Nanobody substitutions against an Aeromonas DUF3168 protein

The target, a DUF3168 domain-containing protein from Aeromonas: MIEAAIIKTIKTCYSNAYLGFLPEGTSNGVVVSVLSTRALPLLKRTELRRRDAIINLKIFGASVIEAKDIQHKLMRLFDGVKIDVDARGYRYEMVINVVNANDMFLGTDKFSQLDISVIYYEYPII

The starting nanobody, numbered sequentially along its chain: DVQLVESGGGLVQPGGSLRLSCAASGRPVSDLTMGWFRQAPGKEREFVVAIISDGATIDAVSLEGRFTISRDNAKNTVYLQINSLRPEDTAVYYCASKDATSEPVLTQPDGFDYWGQGTLVTVSS

Structure prediction before any mutation:
């Protein structure tokens, strides 16, 4: 699943990255979720299906400054990169851009967030 | 401490290819994030490509896939293969390393702890 590849990439600069929600007993970290996904039609018989995803990163820090620092790290990591990575038995070839950044500090849930566009192929590892 | 020595730079023709080497000592390259950066005259140091300890790679999209990193653990060396060379690729190329567990961003120069001296690549028109 593409979220595993994204989590693995986040962990190159921030260790507390999680799928879907923060674990019990954890108050800080980056939560990865898919907002949307689609598969593009195959153009050639031998090509794997190209996929587009919009992935949301919710960033919970111990302070506003910490959450913003993590947000800026992830913006610098993901904007305009091609990433080749193995995760959970699949190889991912991904092209990633940052498409939105905002914050929610005025509600009961306080976080920074980042949306990334991920265009990718997924290959089984033998 | 890690020491890095780049080699393989030189004068090349447009459309040509070149392979740069970075020999590492002090720690196995398989335990590090290894990266290539470049600095053209009058410009800031620019991220090219990196390989992390498990073999995953991260490339700058702006370089159009012309730059490929590889690693030979037995020789403790990383390589940069540069294809379809253009005059704008003229720069000093730097090898750099960071601890695989450190938190600085691997696409930024300030994320790396150890640097080589650089090797000059000149693409003549």
């Amino acid at each position: 699943m593409i979220e595993a590849a994204i989590i693995k990439t986040i962990k190159t600069c921030y260790s507390n990255a999680y799928l879907g929600f923060l674990p019990e007993g954890t108050s800080n970290g980056v939560v990865v979720s898919v907002l949307s996904t689609r598969a593009l039609p195959l153009l050639k018989r031998t090509e794997l299906r190209r996929r587009d995803a919009i992935i949301n990163l919710k960033i919970f820090g111990a302070s506003v400054i910490e959450a913003k620092d993590i947000q800026h790290k992830l913006m610098r990591l993901f904007d305009g990169v091609k990433i080749d990575v193995d995760a959970r038995g699949y190889r991912y070839e991904m092209v990633i851009n940052v498409v939105n950044a905002n914050d929610m500090f005025l509600g009961t849930d306080k976080f920074s967030q980042l949306d990334i566009s991920v265009i990718y192929y997924e290959y089984p590892i033998i | 401490d890690v020491q890095l020595v780049e080699s393989g730079g030189g004068l090349v023709q447009p459309g040509g290819s070149l392979r740069l080497s970075c020999a590492a000592s002090g720690r196995p390259v398989s335990d590090l994030t290894m990266g290539w950066f470049r600095q053209a005259p009058g410009k800031e140091r620019e991220f090219v490509v990196a390989i992390i300890s498990d073999g995953a790679t991260i490339d700058a999209v702006s370089l159009e896939g012309r730059f490929t990193i590889s690693r030979d653990n037995a020789k403790n060396t990383v390589y940069l293969q540069i294809n379809s060379l253009r005059p704008e690729d003229t720069a000093v190329y730097y090898c750099a390393s960071k601890d695989a567990t450190s938190e600085p961003v691997l696409t930024q120069p300030d994320g790396f702890d150890y640097w080589g001296q650089g090797t000059l690549v000149t693409v003549s028109s």

All structures and outcomes here are computed predictions, and none has been measured.

Q: The binder's Ile52, in CDR2, rests on the target's Thr12, which Ser102, in CDR3, only grazes. Does changing Ile52 to Arg and Ser102 to Phe improve predicted binding?

A: No, it makes it far worse. No reliable pose emerges. Both side chains grow and may crowd the helix carrying Thr12.

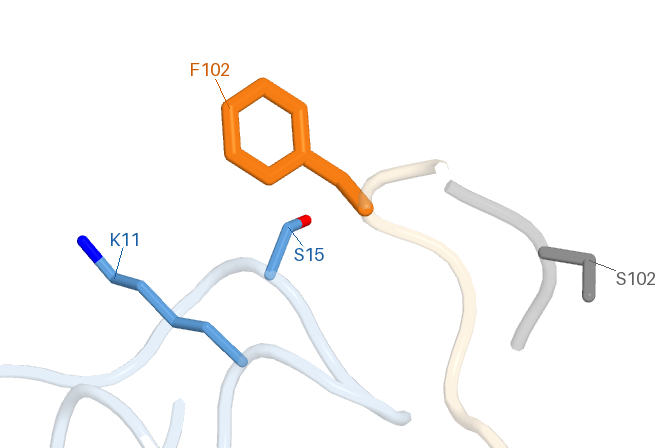
Ser102 to Phe, overlaid on the earlier pose near Lys11 and Ser15, with the old side chain gray, the new one orange and target residues blue. Throughout, dashed lines are the polar contacts of just the one model drawn; some don't hold up in repeat predictions, and the text doesn't count them.

Q: Thr57 pairs backbones with the target's Asp84, and Thr107 hydrogen-bonds to the backbone of its Arg76. Thr57 to Lys with Thr107 to Trp: good idea or bad?

A: Bad idea; predicted binding drops sharply. The model cannot place the binder confidently. Tryptophan may be too bulky to keep threonine's bond.

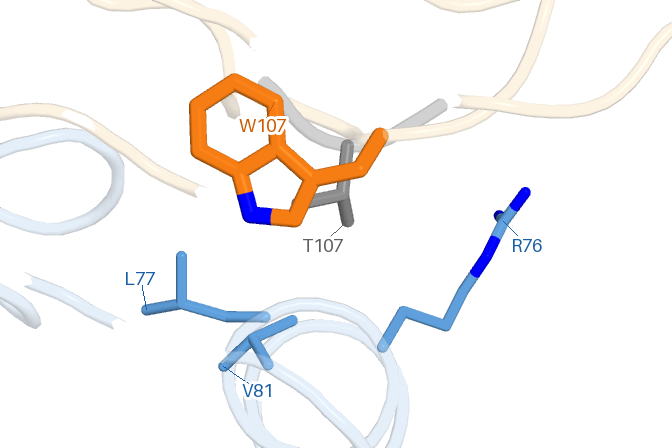
Thr107 to Trp, with the target's Arg76, Leu77 and Val81.

Q: Asp54 forms a salt bridge with the target's Lys8, and Leu106 leans on its Thr12. Is Asp54 to Thr with Leu106 to Ile a predicted gain in affinity?

A: No, it is a large loss, with no dependable pose. Losing the charge or reshaping the side chain against Thr12 could be responsible.

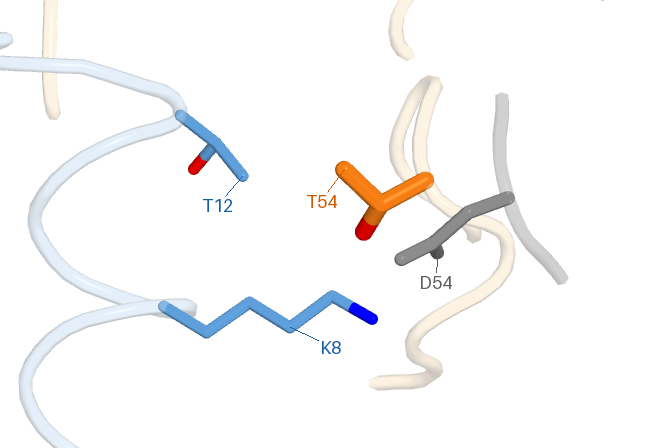
Asp54 to Thr, with the target's Lys8 and Thr12.

Q: Ala56 sits against the target's Val85, and Ser102 brushes its Thr12. Does changing Ala56 to Trp and Ser102 to Met improve predicted binding?

A: No, it becomes much worse. The pose is uncertain, and either larger side chain might fit poorly.

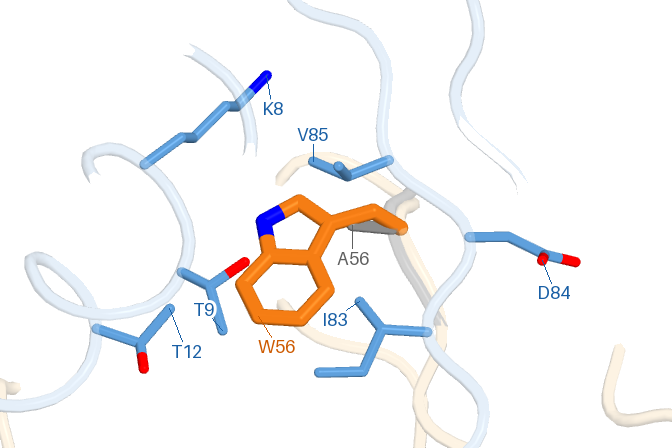
Ala56 to Trp, with the target's Lys8, Thr9, Thr12 and Ile83 to Val85.

Q: Asp54 bridges to the target's Lys8, Asp59 lies against and pairs backbones with its Lys82, and Val105 contacts its Lys73, Arg76 and Leu77. What about Asp54 to Trp, Asp59 to Trp and Val105 to Asp: good idea or bad?

A: Bad idea; modelled binding drops. Trp54 covers Lys8, Thr12 and Val85, and Trp59 keeps the Lys82 contacts. Asp105 gains a salt bridge with Arg76 but leaves Lys73 and Leu77, suggesting that charge is a poor replacement for valine's nonpolar fit.

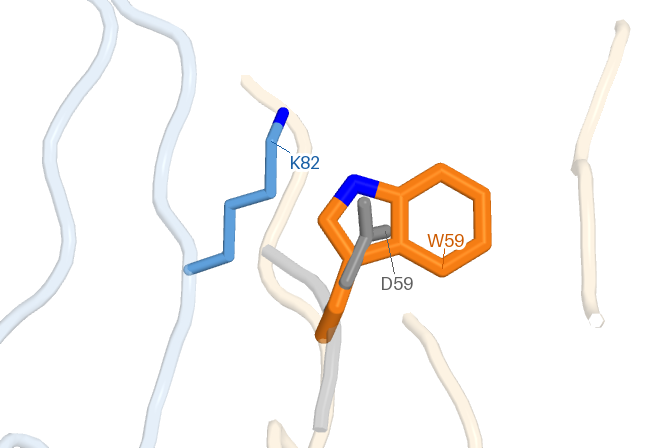
Asp59 to Trp, with the target's Lys82.

Q: Ala100 and Phe112, both in CDR3, have no lasting contact with the target. Is Ala100 to Pro with Phe112 to Met a predicted gain in affinity?

A: Yes, and this round gives the new working design. Pro100 just reaches the target's Thr12 and Met112 makes no stable contact, but the binder's Lys98 gains a hydrogen bond to Thr12's backbone. The pair may settle the loop into a better shape.

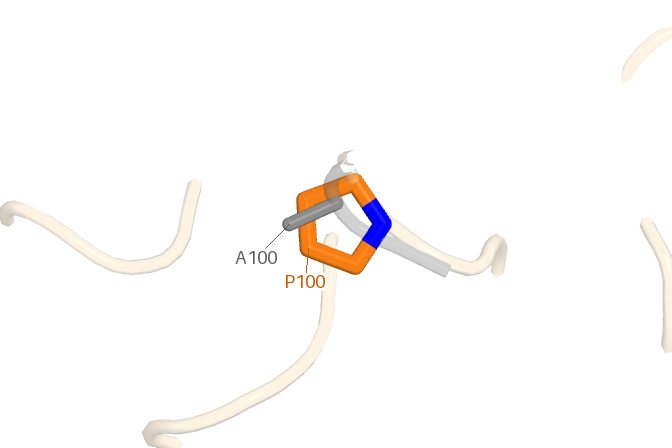
Ala100 to Pro, with no target residue close enough to draw.

Q: Asp54 bridges to the target's Lys8, Ile58 nestles against its Val81 and Ile83, and Lys98 bonds to its Thr12. Does changing Asp54 to Glu, Ile58 to Ser and Lys98 to Arg improve predicted binding?

A: No, it is far worse, and no convincing pose remains. Small, polar serine is a plausible cause, since it cannot cover that hydrophobic patch, though it is not tested alone.

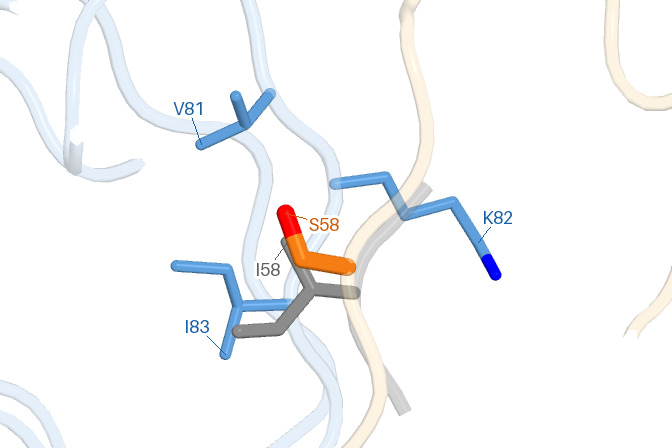
Ile58 to Ser, with the target's Val81, Lys82 and Ile83.

Q: Asp59 pairs with the target's Lys82 near the like-charged Asp84. Val105 now contacts the target's Cys13, Lys73 and Leu77, and Thr107 bonds to its Arg76. Asp59 to Ser, Val105 to Thr and Thr107 to Ile: good idea or bad?

A: Bad idea; predicted binding falls steeply. Ser59 keeps the backbone pairing, but Thr105 only skims the surface, and Ile107 touches Arg76 and Leu77 without the hydrogen bond. The binder's Glu103 and Leu106 also lose contacts. Exchanging polar and nonpolar character at 105 and 107 probably unseats CDR3.

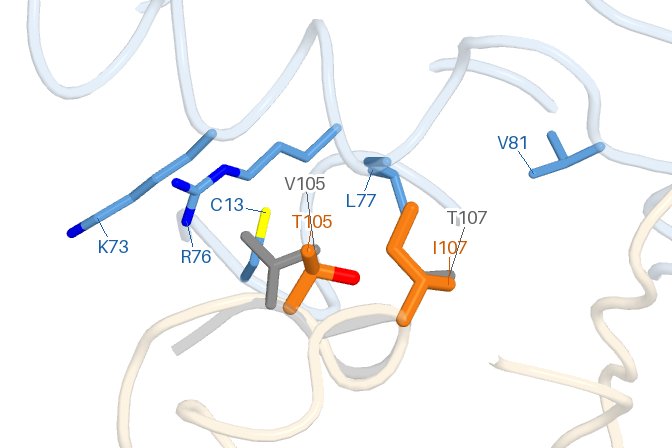
Val105 to Thr and Thr107 to Ile, with the target's Cys13, Lys73, Arg76, Leu77 and Val81.

Q: Gly55 has no regular partner, Val105 sits on the target's Cys13, Lys73 and Leu77, and Leu106 on its Thr12. Is Gly55 to Ser, Val105 to Pro and Leu106 to Pro a predicted gain in affinity?

A: No, modelled affinity falls. Ser55 adds backbone bonds to the target's Asp86 and Arg91, and Pro105 keeps valine's partners. However, Pro106 makes only glancing contact, and the binder's Glu103 loses its backbone bond to Lys73. Consecutive prolines may constrain the loop too much.

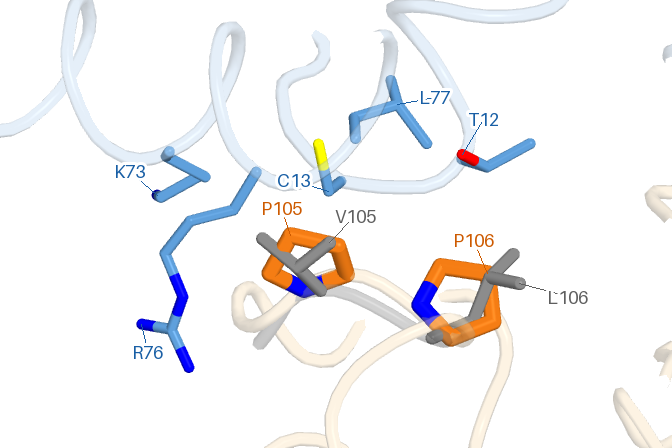
Val105 to Pro and Leu106 to Pro, with the target's Thr12, Cys13, Lys73, Arg76 and Leu77.

Q: Ala56 touches the target's Val85, and Glu103 has a backbone hydrogen bond to its Lys73. Does changing Ala56 to Lys and Glu103 to Phe improve predicted binding?

A: No, it is much worse, without a trustworthy pose. Both substitutions make the binder more positive, which may be unfavorable near the target's Lys8 and Lys73.

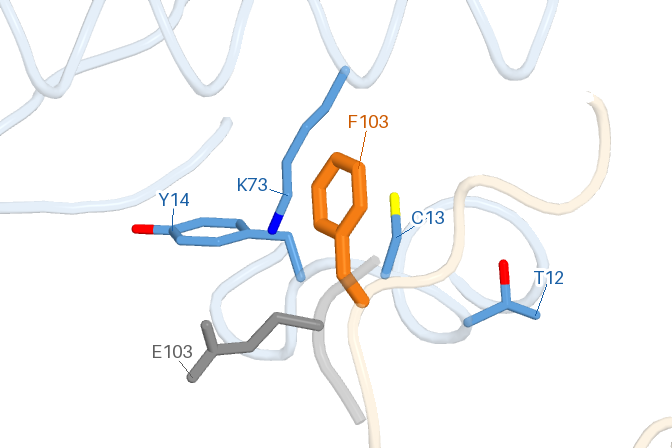
Glu103 to Phe, overlaid on the earlier pose beside the target's Thr12, Cys13, Tyr14 and Lys73.

Q: Ala56 still touches the target's Val85, while Thr101 has no settled contact. Ala56 to Phe with Thr101 to Asp: good idea or bad?

A: Good idea; predicted affinity rises, and both join the working design. Phe56 spans the target's Lys8, Thr12, Ile83 and Val85, while Asp101 finds no partner. The binder's Thr57 gains another bond to Asp84, and its Asp54 loses the salt bridge. The ring probably fills space between helix and strand. Tryptophan's earlier loss here could reflect its greater size or the accompanying Met102.

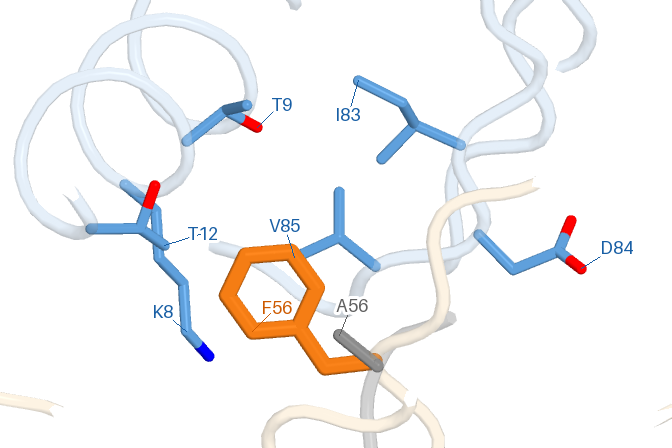
Ala56 to Phe, with the target's Lys8, Thr9, Thr12 and Ile83 to Val85.

Q: Ile52 and Ser102 now both lightly touch the target's Thr12. Is Ile52 to Ser with Ser102 to Met a predicted gain in affinity?

A: No, it is a large loss. Ser52 loses touch and Met102 adds nothing, while the binder's Phe56 leaves Lys8 and Thr57 loses its extra bond. Ile52 may brace CDR2, although every variant enlarging Ser102 also fares badly.

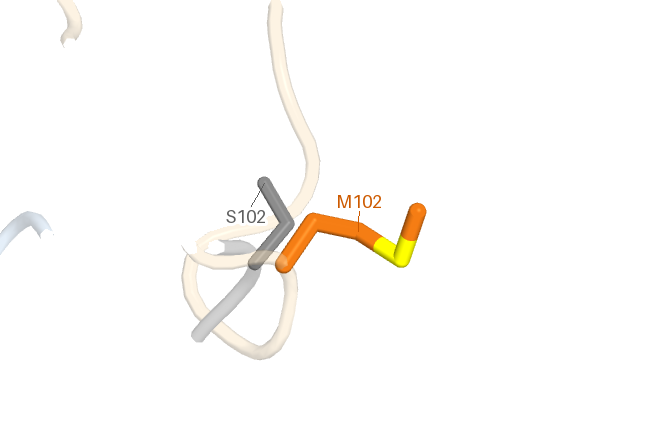
Ser102 to Met, with no target residue close enough to draw.

Q: Asp54 now lacks a steady partner, Pro104 grazes the target's Thr12 and Cys13, and Leu106 rests on Thr12. Does changing Asp54 to Glu, Pro104 to Gly and Leu106 to Pro improve predicted binding?

A: Yes, and all three enter the working design. Glu54 stays unpaired and Gly104 keeps the light contacts, while Pro106 fits against both Thr12 and Leu77. The binder's Ile52 settles onto Thr12, and its Gln108 bonds to Arg76's backbone. Proline at 106 may work better beside Gly104 and Val105 than in the earlier run of prolines.

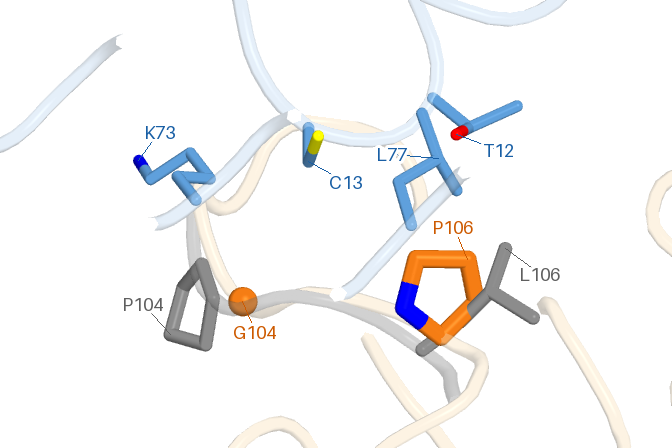
Leu106 to Pro and Pro104 to Gly, with the target's Thr12, Cys13, Lys73 and Leu77.

Q: Glu103 contacts the target's Cys13 and holds its Lys73 by a salt bridge and a backbone bond, while Thr107 bonds to its Arg76. Glu103 to Phe with Thr107 to Leu: good idea or bad?

A: Bad idea; computed binding drops sharply. Phe103 keeps the backbone bond and lies against Tyr14 and Lys73, but cannot form the salt bridge. Leu107 trades its bond for contact with Leu77, and the binder's Thr57 and Gln108 also lose bonds. Nonpolar contact apparently cannot replace these polar anchors.

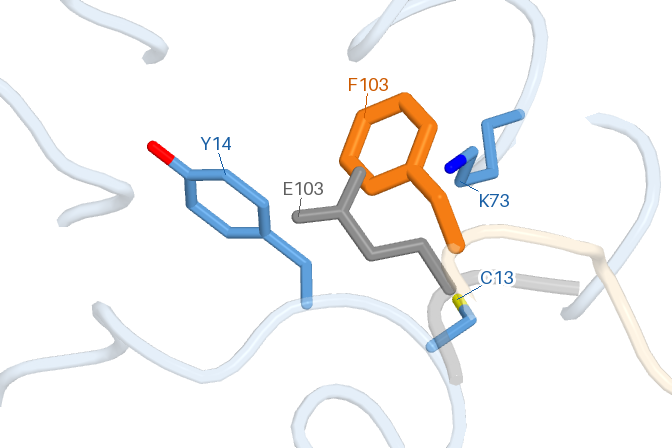
Glu103 to Phe, with the target's Cys13, Tyr14 and Lys73.

Q: Gly55 now has a backbone bond to the target's Arg91, and Thr57 bonds to its Asp84 both through the backbone and by a second link. Is Gly55 to Glu with Thr57 to Ile a predicted gain in affinity?

A: No, it is roughly unchanged, so the working design stays. Glu55 pairs with Asp86 instead, Ile57 keeps only the backbone bond, and the binder's Ile52 slips off Thr12. Gains and losses may cancel.

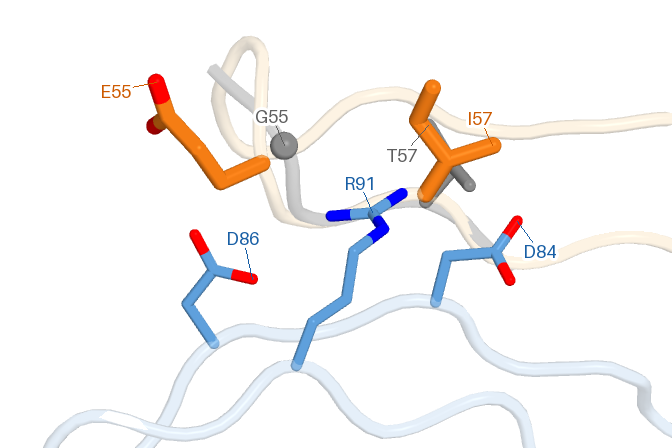
Gly55 to Glu and Thr57 to Ile, with the target's Asp84, Asp86 and Arg91.

The best design, predicted to bind far better than the start, carries Glu54, Phe56, Pro100, Asp101, Gly104, Pro106 and Met112: DVQLVESGGGLVQPGGSLRLSCAASGRPVSDLTMGWFRQAPGKEREFVVAIISEGFTIDAVSLEGRFTISRDNAKNTVYLQINSLRPEDTAVYYCASKDPDSEGVPTQPDGMDYWGQGTLVTVSS

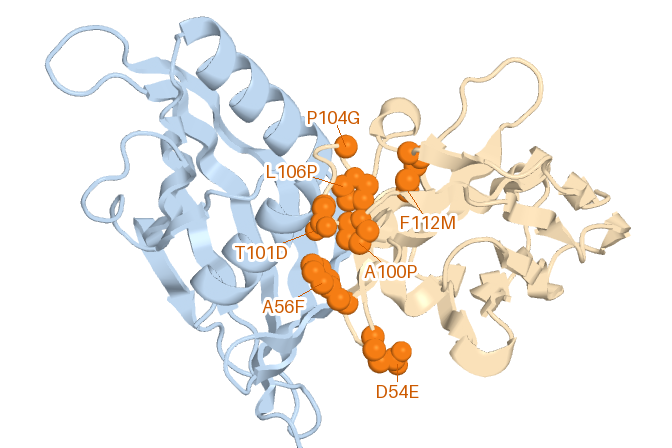
The final complex, with the target pale blue, the binder pale orange and substituted side chains as orange spheres.

Q: What does this target want from a binder?

A: The predictions favor backbone pairing from the binder's Thr57, Asp59 and framework Val61 to the target's strand from Gly80 to Asp84. Alongside it they favor hydrophobic side chains: Ile52 on Thr12, Phe56 between helix and strand, and Ile58 on Val81 and Ile83.

In CDR3 they favor compact nonpolar residues, Val105 and Pro106, against the target's helices, surrounded by polar anchors: Lys98 to Thr12's backbone, Glu103 to Lys73, and Thr107, Gln108 and Asp110 to Arg76. The salt bridge from the binder's position 54 appears dispensable.

They disfavor bulk at binder position 102, polar residues at 52, 58 or 105, consecutive prolines at 104 to 106, and hydrophobic replacements at 103 or 107. Because every round combines substitutions, these single-position preferences remain inferences.